The target is phosphoglycerate mutase from Pseudomonadota.

Target sequence: MFAFLKKIFQAKLPHAALAWQQAGNESGSAYWLYAAPVHLVLQRDSFSLAGPVPLQLDLEDAEALTRSLNTHFAADSLQFFWHQHQWFLRLQQNPHMETTHPQRAVNQDINLFLPTGSGASAWASFQNELQMLLFEHPVNIAREKQRLPTLNSIWCYGGGQLAQ

Starting nanobody, numbered sequentially along the chain: QWQLVESGGGLVQAGGSLRLSCTASGFSLRNSIMGWYRQTAGNEREWVAFIYPDGTTKYADSVKGRFTISRDNAKNTVYLQMNSLKPEDTAVYYCAAYVIDPRSGIITRLYWGQGTPVTVSS

Modelled complex:
């Protein structure tokens, strides 16, 4: 009985929406995700997720990246936020996908942990658009020159909405 | 080595049409998002159109309904059909290839063409 109730609560928690509100913000009725910038490593013929997640950026780089993302997607009813070293994505609608917490995927083949569900195909297209924007981003050009890991993708997880 | 070669640019009067081609060698377009960008003097390159491996397309608002992107994987070529051209479409047009790892969907490489100039006179 107790373990069953705990399982139900954990499976249904809108982790990103709760975290945003607990940080003193208004989550409202929007769909929220964590949106962690990550480094994916090509190993032989697969990609693995490098730790730590998220990649840490200083304030200047985090603001520059957030501004670039939000400028590019201004017409798409979504917005990125960087707050207290965490990254959030606000969506107007539920994306209808299941995601994996990055700790389960660190140092493993990411193909085992790709998003699933009826929205997964549309999400894969969105992921590609993010990766195109990151590919020659000034933050990454500077990081390559410093031999630091680049932000070559964004790992979204912990999605949900607050109960109305 | 890899190469992207654009062709089909030139001078055309407003209201006219041009078809740009971009042919790849040294890699396959089959697993690439192909795109067209354009650039005017003193400005950053701006996105025009993308086509995904599955044939899905996206267009910038400024060209929707006038431009059509397409691909022919057998010829390793992507096209931009430009109709109802306006003087503000005058630019150098660049082909881009974002190579996708087909297993993960991760973009691994970006290739640029050298550009083909398009001039639309009034």
């Amino acid at each position: 009985m107790f373990a069953f109730l705990k399982k139900i609560f954990q499976a249904k928690l809108p982790h990103a929406a709760l975290a945003w509100q607990q940080a003193g913000n208004e989550s409202g009725s929007a769909y929220w995700l964590y949106a962690a910038p990550v480094h994916l490593v090509l190993q032989r013929d697969s990609f693995s997720l490098a730790g730590p997640v998220p990649l840490q950026l200083d304030l200047e780089d985090a603001e520059a990246l957030t501004r670039s993302l939000n400028t590019h997607f201004a017409a798409d009813s979504l917005q990125f936020f960087w707050h207290q070293h965490q990254w959030f994505l606000r969506l107007q609608q539920n994306p209808h996908m299941e995601t994996t917490h990055p700790q389960r995927a660190v140092n493993q083949d990411i193909n085992l942990f790709l998003p699933t569900g009826s929205g997964a195909s549309a999400w894969a297209s969105f992921q590609n658009e993010l990766q195109m924007l990151l590919f020659e981003h000034p933050v990454n050009i500077a990081r390559e020159k410093q031999r630091l890991p680049t932000l070559n993708s964004i790992w979204c997880y912990g999605g949900g909405q607050l109960a109305q | 080595q890899w190469q992207l070669v654009e062709s089909g640019g030139g001078l055309v009067q407003a209201g006219g049409s041009l078809r740009l081609s971009c042919t790849a060698s040294g890699f396959s377009l089959r697993n690439s998002i192909m795109g067209w960008y354009r650039q005017t003097a003193g400005n950053e390159r701006e996105w025009v159109a993308f086509i995904y491996p599955d044939g899905t397309t996206k267009y910038a608002d400024s060209v929707k309904g006038r431009f059509t992107i397409s691909r022919d994987n057998a010829k390793n070529t992507v096209y931009l059909q430009m109709n109802s051209l306006k003087p503000e479409d005058t630019a150098v047009y660049y082909c881009a290839a974002y190579v996708i790892d087909p297993r993960s969907g991760i973009i691994t490489r970006l290739y640029w063409g050298q550009g083909t100039p398009v001039t639309v006179s009034s």

All structures and effects on binding described here are computed, not measured.

The first candidate changes binder Ile100 to Leu and Ile106 to Val, both in CDR3, and the predicted verdict is greatly improved binding. Position 100 only grazes target Asn128 with either side chain. Val106 still rests against target Leu40 and Phe47 but no longer reaches Ile110. These contacts do not explain the gain, and neither substitution can be credited alone. Both are carried forward in the parent, the running best on which each candidate is built and against which it is judged.

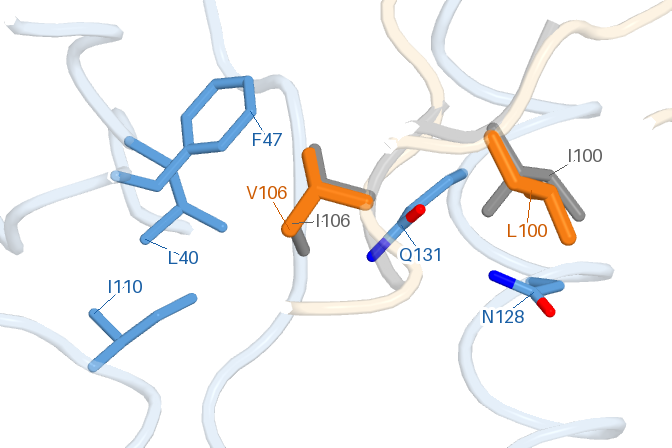
Binder Ile100 to Leu and Ile106 to Val, with old side chains gray, new ones orange, and target Leu40, Phe47, Ile110, Asn128 and Gln131 blue. Each close-up shows one of several predicted models, with close polar atoms joined by dashes; a bond that most other predictions lack is treated as absent in the text.

With Arg109 to Lys applied in CDR3, binding is predicted to be maintained. Both cationic side chains merely brush target Phe135, so the exchange probably has little to disturb. The parent keeps Arg109.

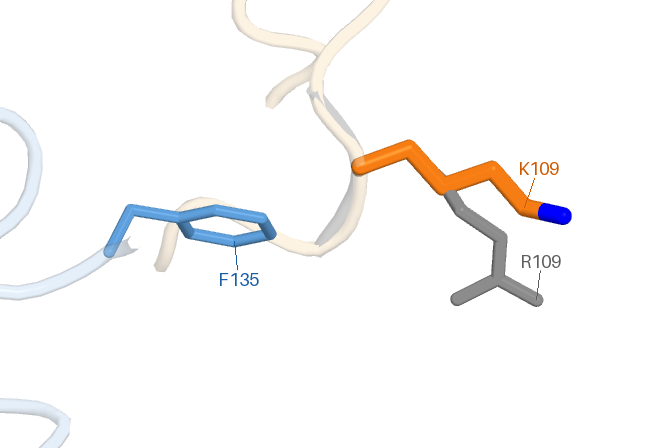
Binder Arg109 to Lys beside target Phe135.

Following Phe50 to Ile in CDR2 and Ser104 to Arg in CDR3, the modelled complex shows severely impaired binding. In the parent, Phe50 lies against target Glu129 and Met132, while Ser104 touches target Ile110 and forms a backbone hydrogen bond to Asn111. The candidate cannot be placed reliably on the target, so its contacts are unknown. Loss of the ring or crowding by arginine could each contribute, and neither substitution is kept.

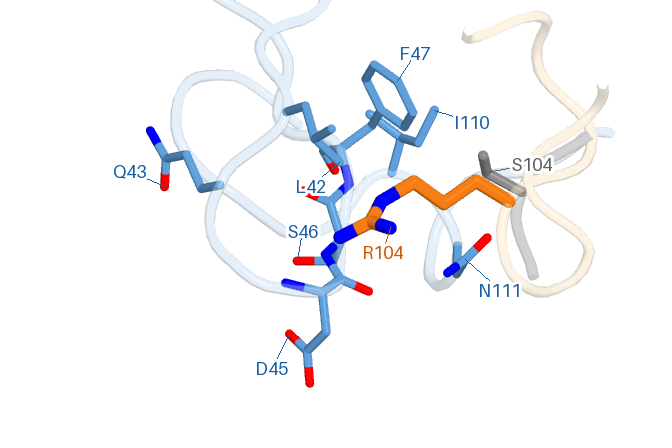
Binder Ser104 to Arg, superimposed on the parent's pose, near target Asp45, Phe47, Ile110 and Asn111.

When Gly105 to Tyr and Val106 to Asn are tried together in CDR3, binding drops sharply, per the model. The backbone hydrogen bond from position 105 to target Asn128 survives. Asn106 keeps the contact with target Phe47 and hydrogen-bonds to Gln131, but leaves Leu40. Nearby contacts also shift, with binder Ser104 losing target Ile110. A polar amide may suit this hydrophobic patch poorly, or the loop may need glycine at 105. The parent is retained.

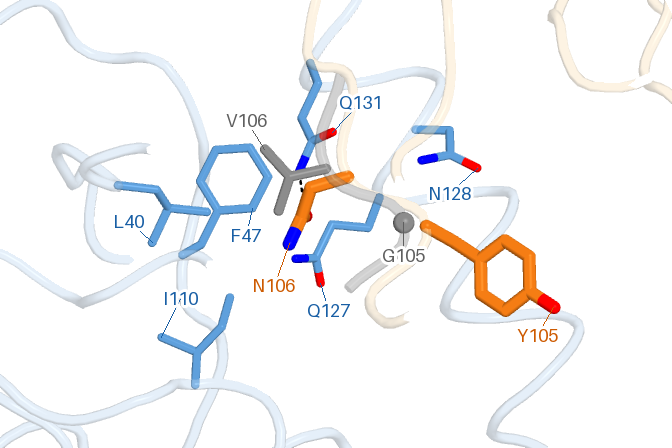
Binder Gly105 to Tyr and Val106 to Asn among target Leu40, Phe47, Asn128 and Gln131.

For the candidate combining Phe50 to Val with Gly105 to Ser, the computed strength of binding shrinks greatly. Ser105 preserves the backbone hydrogen bond to target Asn128, whereas Val50 holds target Met132 but loses Glu129. Binder Tyr52 also loses its hydrogen bond and packing with target Ser125. This suggests that CDR2 sits less well on the target helix, although the two substitutions are not separated here. Both are dropped.

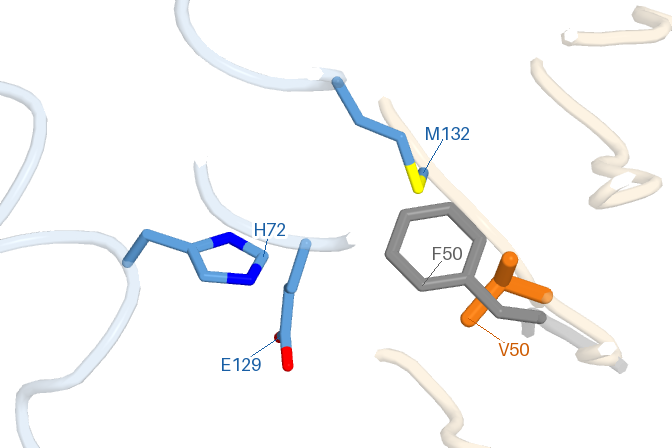
Binder Phe50 to Val with target His72, Glu129 and Met132.

The computed verdict on Val106 to Met is essentially unchanged binding. The longer side chain keeps target Leu40 and Phe47 and extends to Ile110, Gln127 and Gln131, while binder Asp101 loses its contact with target Phe47. The site appears to accept hydrophobic residues of different lengths, with no net reward for the extra reach. Val106 stays.

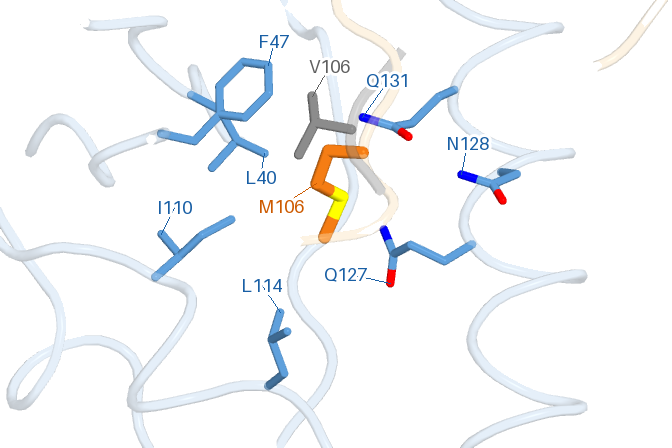
Binder Val106 to Met among target Leu40, Phe47, Ile110, Gln127 and Gln131.

With Phe50 to Val applied alone, binding is expected to be strongly reduced. Where the phenyl ring covers target Glu129 and Met132, valine scarcely reaches Met132, and binder Tyr52 again parts from target Ser125. A short, branched side chain apparently cannot fill the ring's space or support the neighbouring contacts. This substitution suffices for a large loss, which leaves the effect of the earlier Gly105 to Ser unresolved. The parent keeps Phe50.

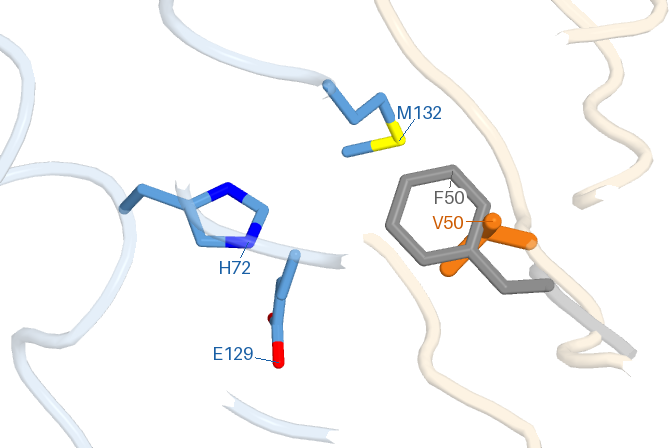
Binder Phe50 to Val as a single substitution, near target His72, Glu129 and Met132.

Following Tyr52 to Leu and Lys58 to Leu, both in CDR2, the complex shows much weaker predicted binding. The leucines still touch target Ser125 and Glu129, respectively. However, the hydrogen bond from Tyr52 to the target Ser125 backbone is gone, as are the salt bridges from Lys58 to target Asp76 and Glu129. Backbone hydrogen bonds in CDR3 also rearrange. Nonpolar contact seems a poor replacement for these polar interactions, even with a new hydrogen bond from binder Asp54 to target Ser125. Neither substitution is isolated, and neither is kept.

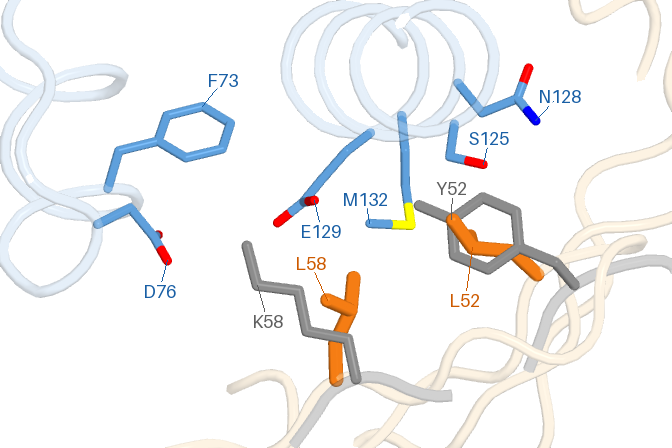
Binder Tyr52 to Leu and Lys58 to Leu with target Asp76, Ser125, Glu129 and Met132.

When Asp101 to Ile is tried in CDR3, modelled binding falls steeply. Isoleucine keeps the contact with target Phe47 and adds Leu42, but binder Ser104 loses target Ile110 and binder Ile107 loses target Asn128. A β-branched, purely nonpolar residue may distort the loop enough to outweigh its added packing. The parent is unchanged.

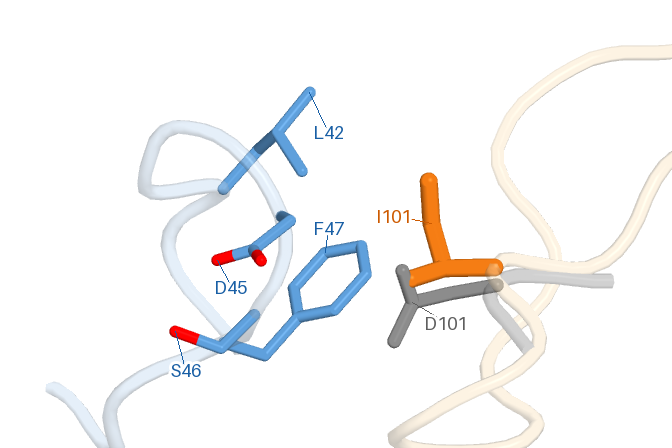
Binder Asp101 to Ile near target Leu42, Asp45, Ser46 and Phe47.

For the Ser104 to Asn candidate, the predicted strength of binding declines. Serine's contact with target Ile110 and its backbone hydrogen bond to Asn111 both disappear. Asparagine lies against target Phe47 instead, and binder Asp101 loses its own contact with that ring. A small residue probably lets this part of CDR3 settle beside target Ile110 and Asn111, which would also fit the result for the candidate containing Arg104. Ser104 is retained.

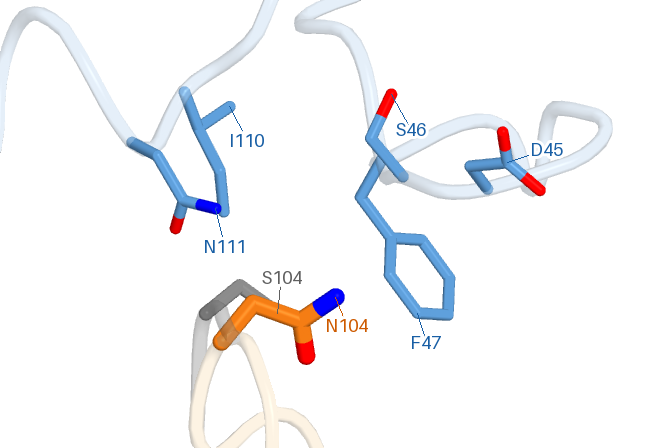
Binder Ser104 to Asn with target Phe47, Ile110 and Asn111.

The modelled verdict on Tyr52 to Ile in CDR2 with Ile107 to Asn in CDR3 is greatly reduced binding. In the parent, Tyr52 engages target Ser125, and Ile107 nestles among target Asn128, Gln131, Met132 and Phe135, with a backbone hydrogen bond to Gln131. No dependable arrangement of the complex emerges for this candidate. Placing an amide against the methionine and phenylalanine is plausibly costly, but so is removing the tyrosine ring. Both substitutions are discarded.

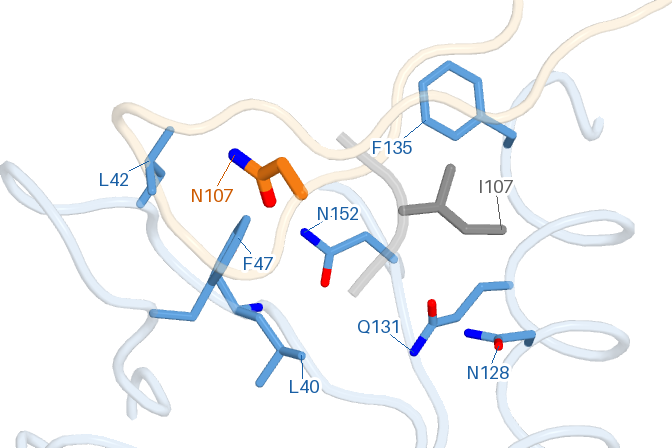
Binder Ile107 to Asn, superimposed on the parent's pose, near target Phe47, Asn128, Gln131 and Phe135.

With Leu29 to Ile applied in CDR1, computed binding is about the same. Neither isomer makes a lasting contact with the target, consistent with a conservative change outside the interface. The parent keeps Leu29.

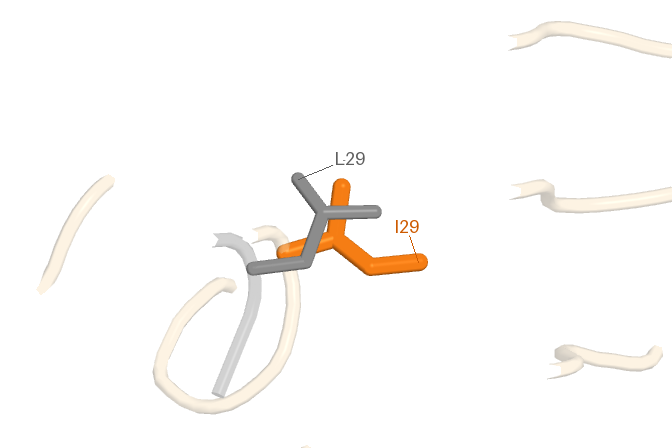
Binder Leu29 to Ile, with no target residue near enough to be drawn.

Following Phe50 to Arg, the complex is predicted to show impaired binding. Arginine touches target Met132 but loses Glu129, forming no salt bridge despite the opposite charges. Binder Tyr52 shifts from target Ser125 to Glu129 and Met132, and binder framework residue Trp47 loses target His72. The long side chain may replace some of the ring's bulk, which would explain a milder loss than with valine. Phe50 stays.

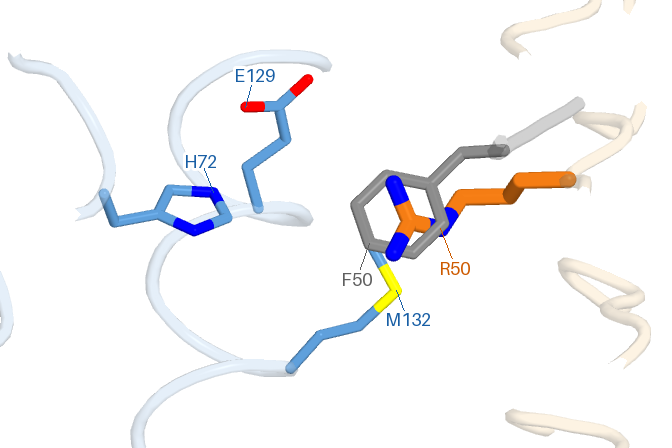
Binder Phe50 to Arg beside target His72, Glu129 and Met132.

For the candidate with Tyr98 to Phe and Arg109 to Gly, both in CDR3, the expected strength of binding persists. Phe98 meets target Met132 as tyrosine does, and position 109 remains at the fringe of target Phe135. Elsewhere, binder Arg103 gains target Asn111 while binder Ser104 loses target Ile110. Unless opposing effects cancel, neither the hydroxyl at 98 nor the charge at 109 seems to matter much. The parent is retained.

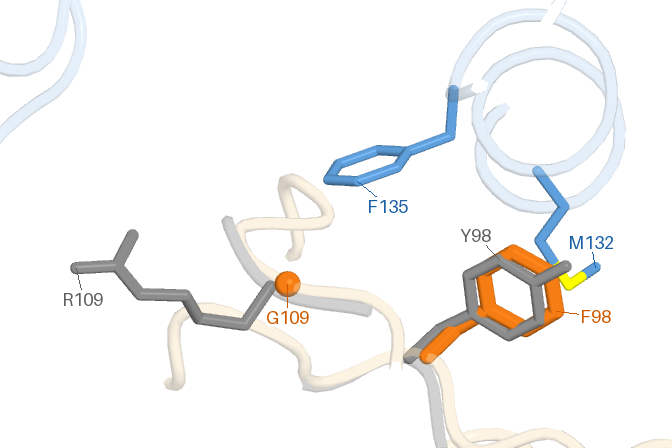
Binder Tyr98 to Phe and Arg109 to Gly with target Met132 and Phe135.

When Asp101 to His is tried, binding rises, per the model. Histidine keeps the contact with target Phe47, lies against Asp45 and hydrogen-bonds to that residue's backbone. It also removes a negative charge near an acidic target loop. Isoleucine removes that charge too yet fares badly, so the benefit more likely depends on a flat ring that can both pack and hydrogen-bond. Binder Ile107 loses target Asn128 here as well, suggesting that this contact is not decisive. The candidate becomes the parent.

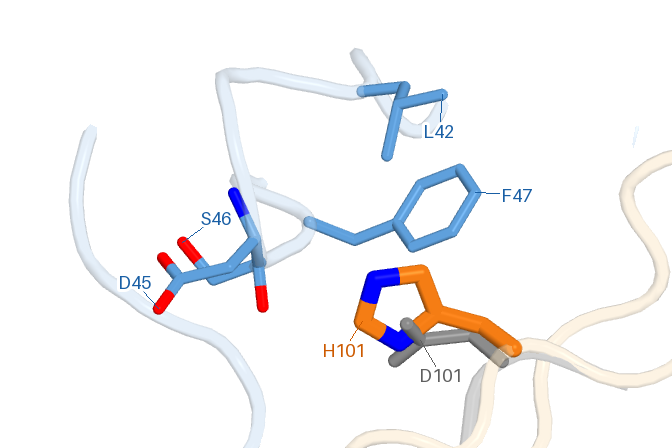
Binder Asp101 to His near target Leu42, Asp45, Ser46 and Phe47.

For the Tyr52 to Trp candidate, the computed strength of binding grows. Tyrosine engages only target Ser125, whereas the larger indole spreads across Ser125, Asn128, Glu129 and Met132. A hydrogen bond to target Asn128 replaces the one to the Ser125 backbone. Broader coverage of the helix probably accounts for the gain, even though binder His101 gives up its packing against target Asp45. Trp52 is carried forward.

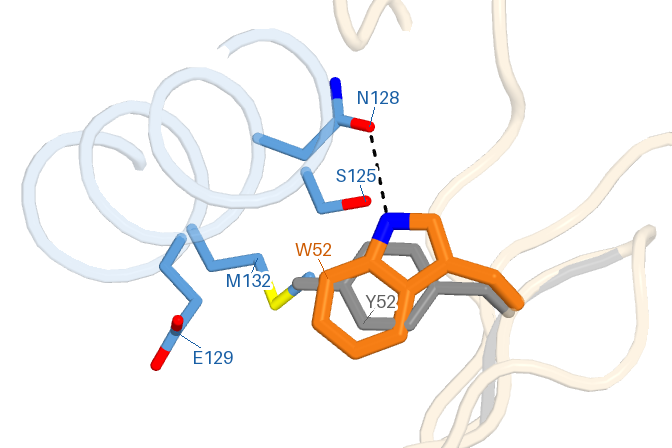
Binder Tyr52 to Trp with target Ser125, Asn128, Glu129 and Met132.

This candidate ranks highest overall. It combines Tyr52 to Trp, Ile100 to Leu, Asp101 to His and Ile106 to Val. Its interface is modelled with confidence, and its predicted binding is far better than that of the starting nanobody.

Final sequence: QWQLVESGGGLVQAGGSLRLSCTASGFSLRNSIMGWYRQTAGNEREWVAFIWPDGTTKYADSVKGRFTISRDNAKNTVYLQMNSLKPEDTAVYYCAAYVLHPRSGVITRLYWGQGTPVTVSS

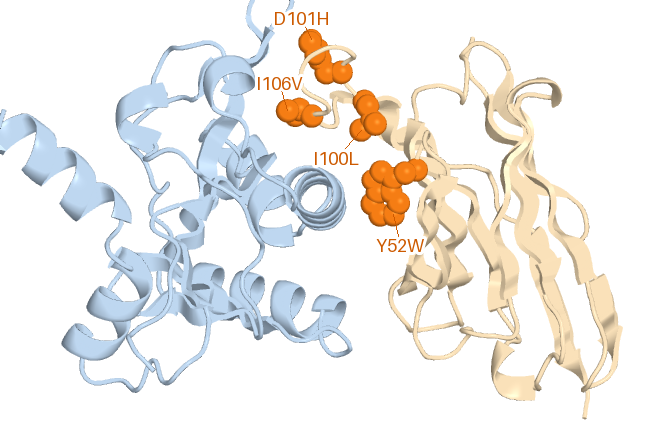
The whole final complex, with the target pale blue, the binder pale orange and the side chains that differ from the start as orange spheres.

The predictions favor a binder that covers the target's helical face from Ser125 to Phe135 with aromatic and hydrophobic side chains. Binder position 50 does best with phenylalanine and position 52 with tryptophan, which both packs and hydrogen-bonds. These join binder Ile33, Tyr98 and Ile107 around target Met132, while binder Lys58 supplies a positive charge for target Asp76 and Glu129. Support for Lys58 and Ile107 comes only from their contacts and from paired substitutions. Binder Trp47 meets target His72, and binder Leu110 and Trp112 meet target Glu136, but like Ile33 these are not varied.

On the neighbouring surface, the predictions favor histidine at binder position 101, beside target Asp45 and Phe47, and a small serine at 104, beside target Ile110 and Asn111. Binder position 106 suits a hydrophobic residue such as valine or methionine against target Leu40 and Phe47. Glycine is the cautious choice at binder position 105, whereas positions 29, 98 and 109 tolerate the changes tried.

The predictions disfavor valine or arginine at binder position 50, isoleucine at 101 and asparagine at 104. Less directly, they argue against aliphatic residues at 52 and 58 and polar amides at 106 and 107. Added contact alone does not ensure better predicted binding, and a larger side chain appears to help when its shape and hydrogen-bonding groups match the surface it reaches.